Designing a minibinder against a Cytophagales HAD family hydrolase

The target was a HAD family hydrolase from Cytophagales, and the sequence used may be one domain of the protein. Its site was a surface of helices and loops, with both hydrophobic and charged side chains.

Target sequence: MSKQGFKLFISDCDGVLIDSEILAAHTMVAYLKSFGVEIALEDYLRTCSGRTFTDIMTSFSQQYSFELPSDFVEVITQKHEAYSAQNLQAIPGVKEAYAQINLQKAVVSNSLLWQVKHAVEFVHMQEMFEDRMYSSEMVPRPKPHPDIYFHVARQFDLKPEEIIVIEDSKSGATAAVEAGMHVIGFTGASHILDDHTDKLLEIGVKNVVNKMEDLPAIVNALL

Starting binder, 65 residues: SKEEERRRLEEEAEKLRKAYEKYYNFIKEEQDNHGDDPEFTFRDAIQLYRIRKKIEELEEMIEEL

Co-folded model of the target and the binder:
Amino acid sequence: MSKQGFKLFISDCDGVLIDSEILAAHTMVAYLKSFGVEIALEDYLRTCSGRTFTDIMTSFSQQYSFELPSDFVEVITQKHEAYSAQNLQAIPGVKEAYAQINLQKAVVSNSLLWQVKHAVEFVHMQEMFEDRMYSSEMVPRPKPHPDIYFHVARQFDLKPEEIIVIEDSKSGATAAVEAGMHVIGFTGASHILDDHTDKLLEIGVKNVVNKMEDLPAIVNALL
Amino acid sequence: SKEEERRRLEEEAEKLRKAYEKYYNFIKEEQDNHGDDPEFTFRDAIQLYRIRKKIEELEEMIEEL
């Protein structure tokens, strides 16, 4: 046990506050369907995660013998933004869970600050975070580099071991673990596959929760 | 005033242009790409798109002043 105890709870944004990552997969599956490609959402998530647009679309265009439009990146991103405007949801129970955690709270994201502010407003959690919202735009390198987590530790004049972080992604978990923080993995977002828990544990995540309702007990046991 | 609002919008737009260039160059460097353009993941493409669209929105607001 740390003699100092924990002083700060840092939340990731995408996949932790908002269920935003699944919207990309829905958009891609729908776009591929317009060329006659039938792929289940889970199969898309399993086989295409981490690949570039060009790699994915070239592979399918060759396999299914369709011509790839020259503007496909722009079209897909436009469709994604339109779909997101109509379909974004909060992660179930996140506001209620965080209300039960007796620590000062901050948000850390690779998104730009205005996007983070919009997400926090969308989930109605402005009072919990106030001005404690941080973006990779404030540091030289985004996640998976630890830069943003070191930045926040300095802003609060805290040692990394005084900070609890919740992250859903490999890149975010890597960043927070490399910063020396206590990391809890979240696997309850809709885009998360069954094998993700093991991946997060291999990175150095201390606990994994699948439902936000289970988070307060884990955090409060550390206090 | 309109001058104060214009300056604020122009400063925000310039900050976003710098953020766009920084992110674009980061992607290029991470790929060790010897070509002219980097390859984009969905996440990277969406982020760059959002920045560009926000800049366009600010530029339109400035023109309407």

All structures here were modelled, and every effect on binding was a computer's judgement of a predicted interface, with nothing measured.

The binder had two helices joined by a loop. Helix 2 lay along the target from F53 and its hydrophobic neighbours towards E81 and W114, while helix 1 reached the loop around the target's P140. Each variant was made from the best design so far, called the working design, and compared with it. Edits always refer to binder residues.

The first variant combined E30V in helix 1 with R43Y in helix 2, and computed binding went down. R43 had formed a salt bridge with the target's E21, whereas the uncharged tyrosine rested against the target's N110. Position 30 lost only a faint contact with the target's H145. The missing salt bridge was the likelier cause, though neither edit was tested alone.

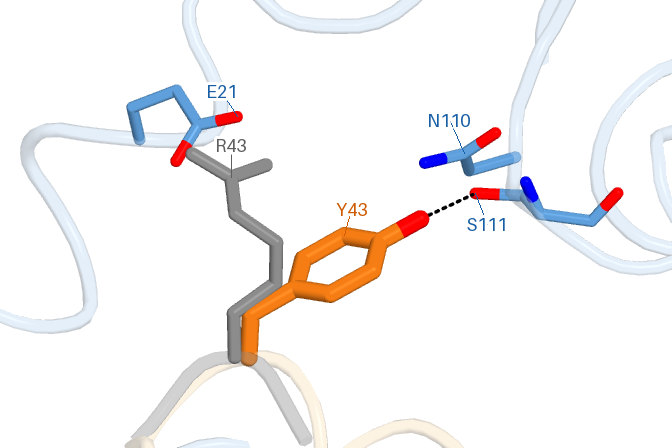
R43Y beside target residues E21, N110 and S111, with the old side chain in gray, the new one in orange and the target's residues in blue. In every panel, a dashed line is a polar contact in that particular model; the description keeps to bonds found in a majority of the models.

With E30T and Y49F, computed binding stayed about the same. Threonine also gave up the faint contact at position 30. In helix 2, Y49 had lain against the target's E74, T77, Q78 and E81, and phenylalanine kept all but E74, suggesting that the hydroxyl added little.

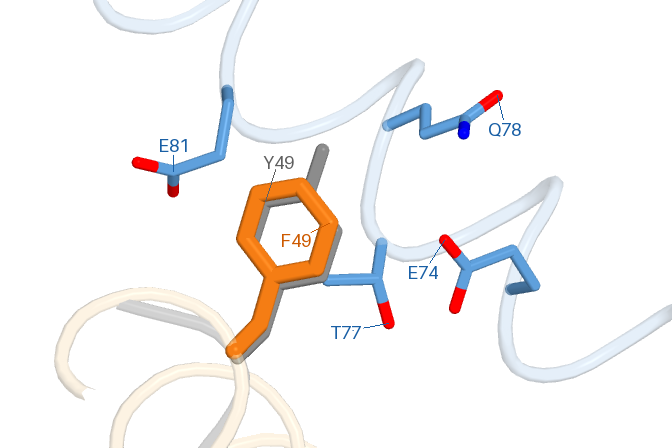
Y49F with target residues E74, T77, Q78 and E81.

Y49R alone also left computed binding level. The arginine formed salt bridges with the target's E74 and E81 and still touched T77 and Q78. The binder's K53 also paired with E81 and its F42 reached T77, but its R50 lost hold of E81. The new charge pairs may have largely replaced an existing one.

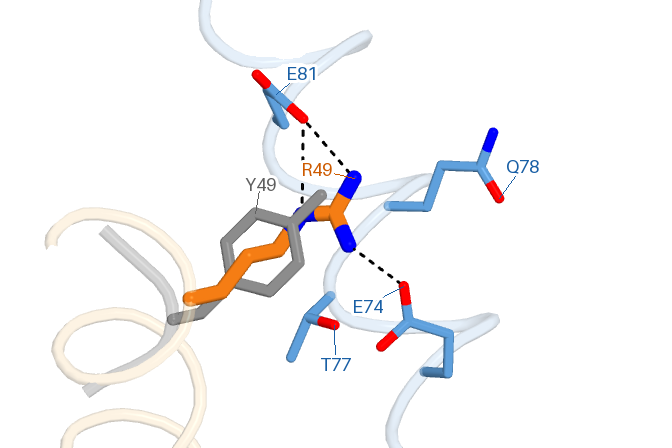
Y49R with target residues E74, T77, Q78 and E81.

Pairing F26H in helix 1 with E39N in the loop made no real difference to computed binding. The histidine lost the contacts F26 had made with the target's P142 and H145. The asparagine kept a hydrogen bond to the target's T52 and added one to T54. A loss and a gain could have cancelled, or both could have been minor.

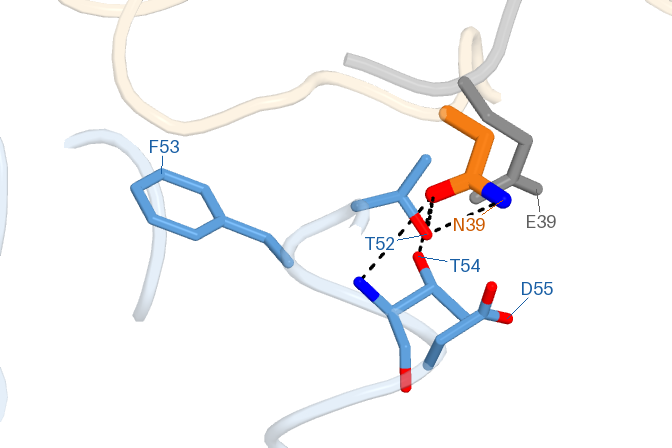
E39N with target residues T52, F53, T54 and D55.

Computed binding went down with F40W in the loop and K54W in helix 2. Position 40 kept its backbone hydrogen bond to the backbone of the target's F53. K54 had rested on the target's W114, but its replacement found no lasting contact, and the binder's Q47 lost its hydrogen bond to the target's Q115. The visible losses lay along helix 2, although either bulky ring could have been responsible.

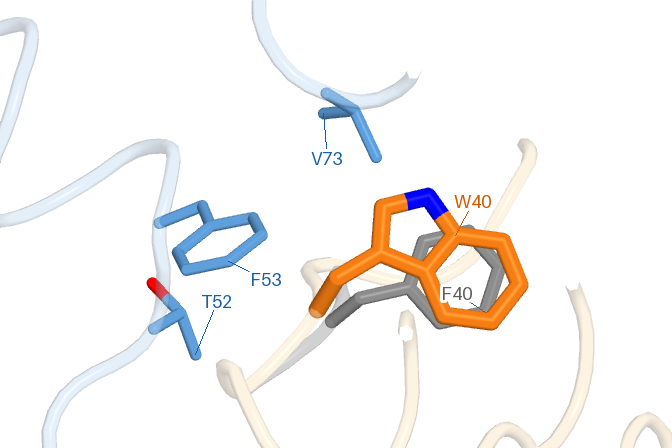
F40W with target residues T52, F53 and V73.

F42M and A45P, both early in helix 2, sent computed binding sharply down. F42 had sat among the target's A24, T27, M28, F53, I76 and H80, and A45 against F53. The variant could not be placed reliably on the target, so its contacts were unknown. Proline lacks the backbone NH that a helix uses for hydrogen bonding and may have distorted this stretch, but its effect could not be separated from the methionine's.

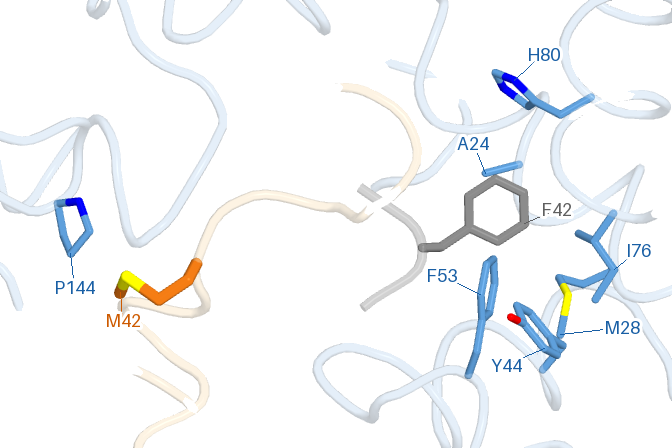
F42M, with the variant laid onto the earlier design's pose, among target residues including A24, M28, F53, I76 and H80.

Computed binding held steady with F42L alone. Leucine stayed against the target's A24, M28 and F53 but no longer reached T27, I76 or H80. A smaller hydrophobic side chain apparently covered enough of the pocket, so an aromatic ring did not seem essential.

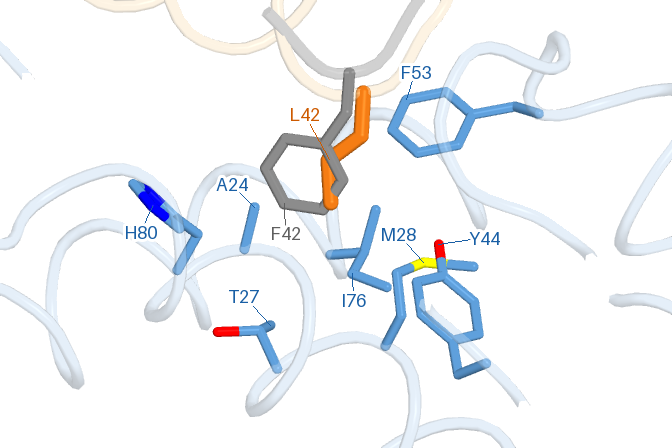
F42L among target residues including A24, T27, M28, F53, I76 and H80.

F42L together with Y49S likewise left computed binding about where it was. This time leucine reached the target's I76 as well as A24, M28 and F53, while serine only grazed T77. Losing nearly all of the tyrosine's contacts at no clear cost suggested that position 49 contributed little.

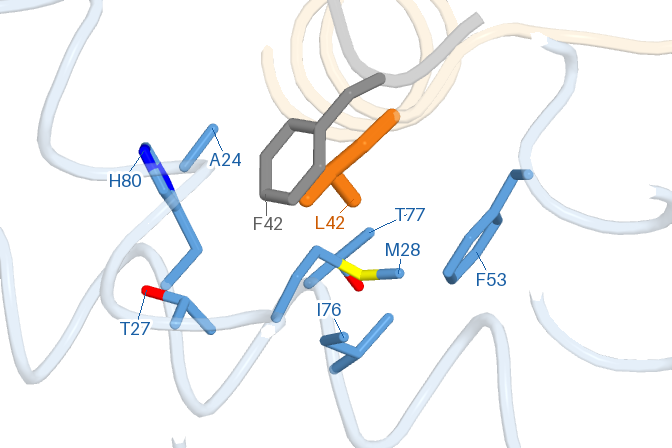
F42L among target residues including A24, M28, F53, I76 and T77.

With A45I, computed binding went up. Alanine had touched only the target's F53, and isoleucine kept that contact while extending to V73. The larger hydrocarbon side chain probably filled spare room and buried more hydrophobic surface beside the pocket holding the binder's F42. The binder's Y49 lost contact with the target's E74 and Q78, evidently an affordable loss. A45I was carried into the working design.

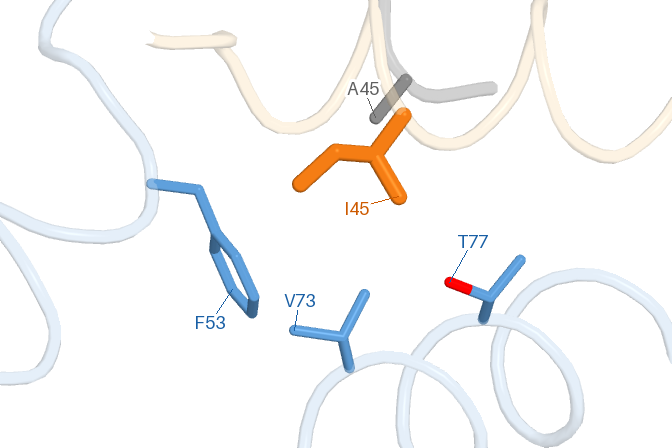
A45I with target residues F53, V73 and T77.

The single edit K54N brought computed binding down. Both lysine and asparagine touched the target's W114, so the contacts alone did not explain the drop. Lysine can lay a long aliphatic chain and a positive charge over an aromatic ring, and the short, neutral asparagine may have been a poorer partner for that reason.

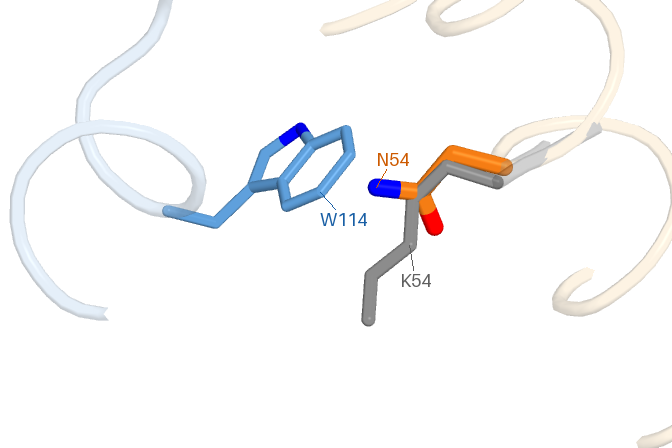
K54N beside the target's W114.

A variant with E39K and Y49F showed little change in computed binding. Lysine touched the target's T52 as glutamate had, and phenylalanine matched the tyrosine's contacts with T77 and E81. That a charge reversal was tolerated suggested position 39 was not relying on its charge.

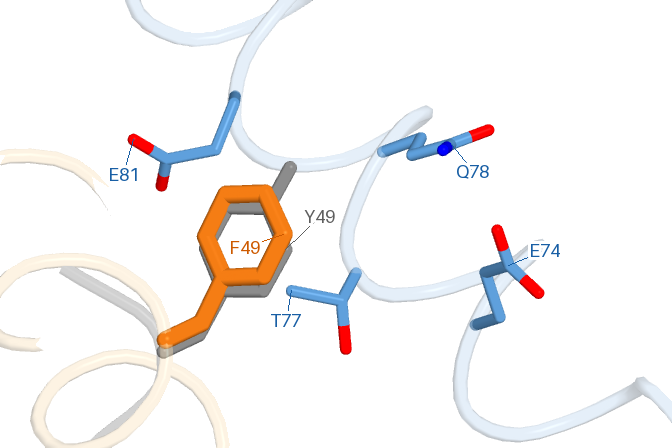
Y49F with target residues E74, T77, Q78 and E81.

Computed binding went down when L16D and K22M were made in helix 1. L16 had lightly brushed the target's L112 and W114, whereas aspartate put a negative charge near the target's E137. K22 had hydrogen-bonded to the backbone of the target's S136 and V139 and rested on P140. Methionine, with no side-chain donor, simply lay against E137. The binder's Y23 gained a hydrogen bond to the backbone of the target's N110, but repulsion, the lost lysine bonds or both seemed to outweigh it.

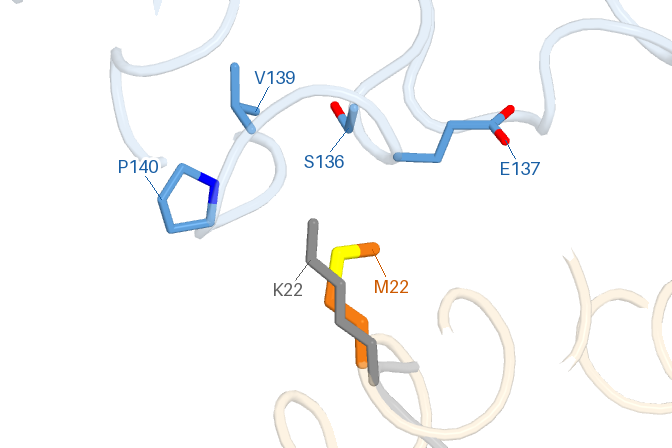
K22M with target residues S136, E137, V139 and P140.

T41D in the loop, combined with Y49F, also took computed binding down. T41 had skimmed the target's loop from G50 to F53, and aspartate did much the same, missing G50. F49 added a contact with the target's Q78 and the binder's F26 one with H145, but the salt bridge between binder R43 and target E21 disappeared. Since Y49F had appeared in variants with unchanged outcomes, the aspartate was the stronger suspect, perhaps because its charge disturbed nearby R43.

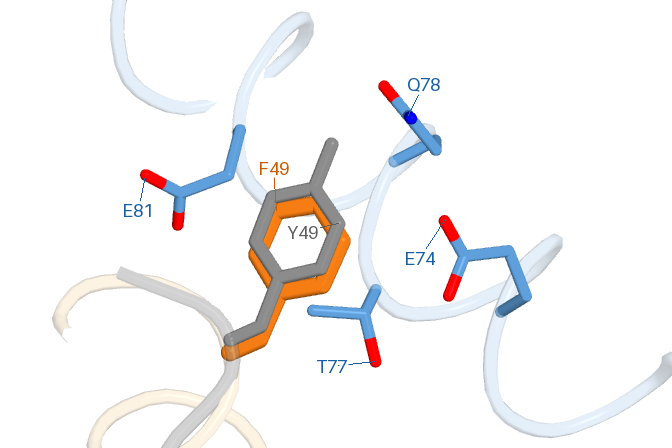
Y49F with target residues E74, T77, Q78 and E81.

For F26Y with K54V, computed binding went down. Y26 kept the contact with the target's P142 and added packing and a hydrogen bond with H145, while the binder's Y49 reached the target's Q78. Valine still touched the target's W114, so the contacts gave no clear reason for the decline. The result fitted the earlier sign that lysine suited position 54, although F26Y could not be ruled out.

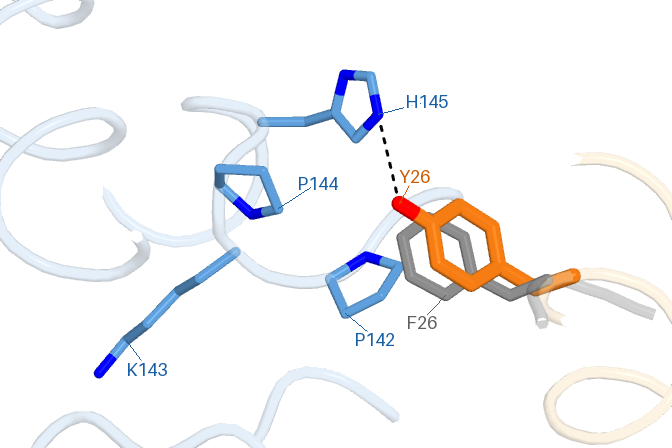
F26Y with target residues P142, K143, P144 and H145.

D37E left computed binding essentially unchanged. Neither side chain at this loop position made a lasting contact with the target, and the edit preserved the charge.

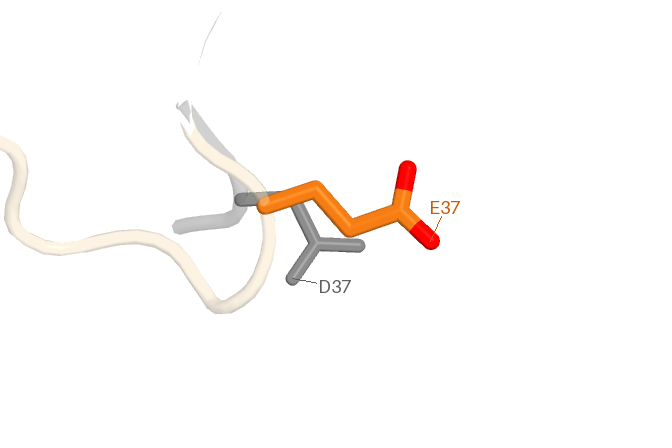
D37E, with no target residue close enough to be drawn.

L16I with F40M moved computed binding up. Isoleucine brushed the target's W114 but no longer L112, and methionine kept the backbone hydrogen bond to the target's F53. The binder's R52 lost its salt bridge with the target's E74. These contacts did not account for the gain, and neither edit could be credited alone. One possibility was that flexible methionine let the loop settle more easily. Both edits joined A45I in the working design.

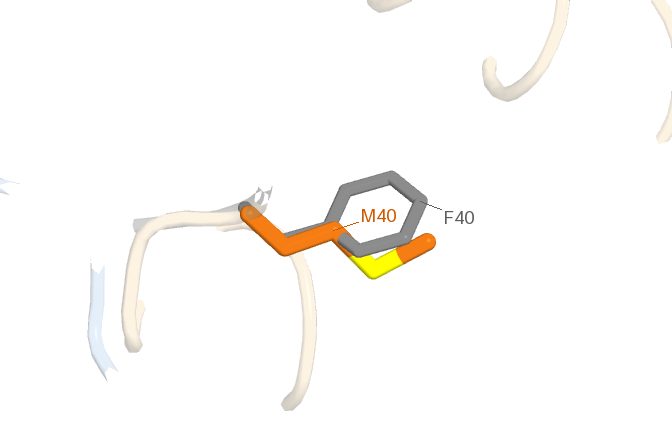
F40M, with no target residue close enough to be drawn.

Computed binding hardly moved with R50K in helix 2. Arginine had lain against the target's E81 and formed a salt bridge with it, while lysine only grazed H80, W114 and Q115. The binder's F42 also lost contact with the target's H80, and I45 with V73. The contacts did not explain why this cost so little, though the E81 salt bridge appeared dispensable.

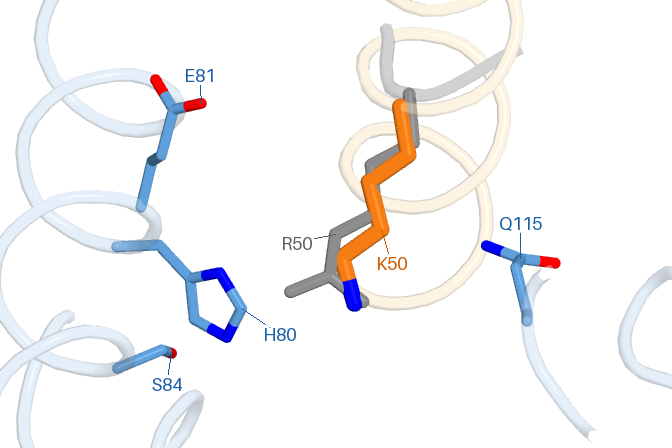
R50K with target residues H80, E81, S84 and Q115.

With E39N and M40Y in the loop, computed binding went down. Asparagine made only slight contact with the target's T52, tyrosine kept the backbone bond to F53, and the salt bridge between binder R52 and target E74 returned. E39N had been tolerated in an earlier pairing, which pointed tentatively to the tyrosine. An aromatic ring may have suited this loop position less well than methionine.

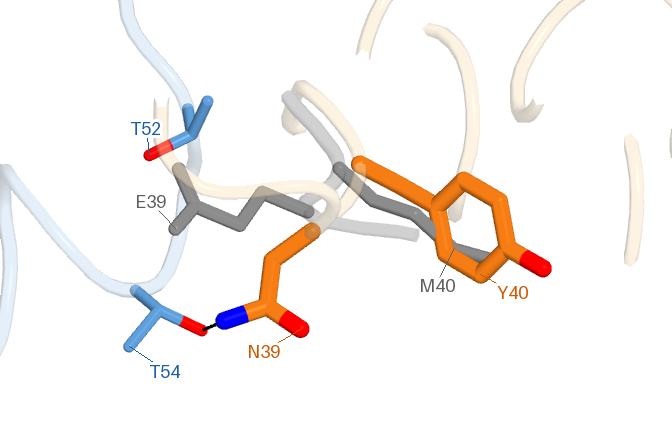
M40Y and E39N with target residues T52 and T54.

The best design overall carried L16I, F40M and A45I. Its computed binding was far above that of the starting binder, and its interface was predicted with confidence.

Final sequence: SKEEERRRLEEEAEKIRKAYEKYYNFIKEEQDNHGDDPEMTFRDIIQLYRIRKKIEELEEMIEEL

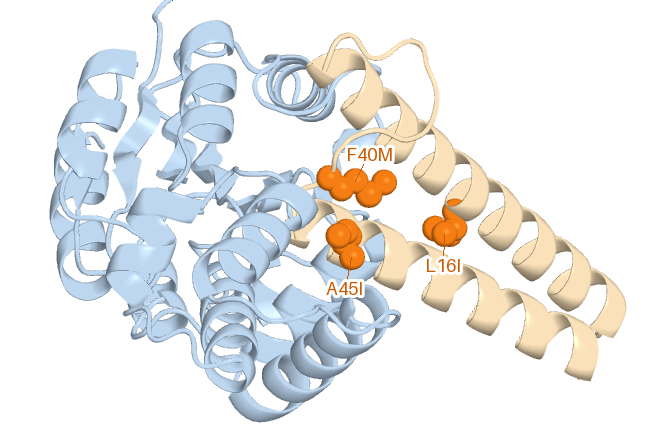
The whole final complex, with the target in pale blue, the binder in pale orange and the side chains that differ from the start as orange spheres.

The predictions favored a hydrophobic anchor at the start of helix 2. Phenylalanine or leucine at binder position 42 occupied the pocket around the target's A24, M28 and F53, and isoleucine at 45 covered F53 and V73. Lysine at 54, against the target's W114, was preferred to asparagine, and variants with valine or tryptophan there also fared worse. Evidence from paired edits supported keeping R43 opposite the target's E21, K22 as a donor to the backbone of the target's S136 and V139, and isoleucine at 16 together with methionine at 40, whose backbone bonded to the target's F53. Binder positions 37, 39, 49 and 50 tolerated substitutions, and extra salt bridges from 49 brought no predicted gain. The changes to avoid, each seen only alongside another edit, were proline at 45, aspartate at 16 or 41, and tryptophan or tyrosine at 40.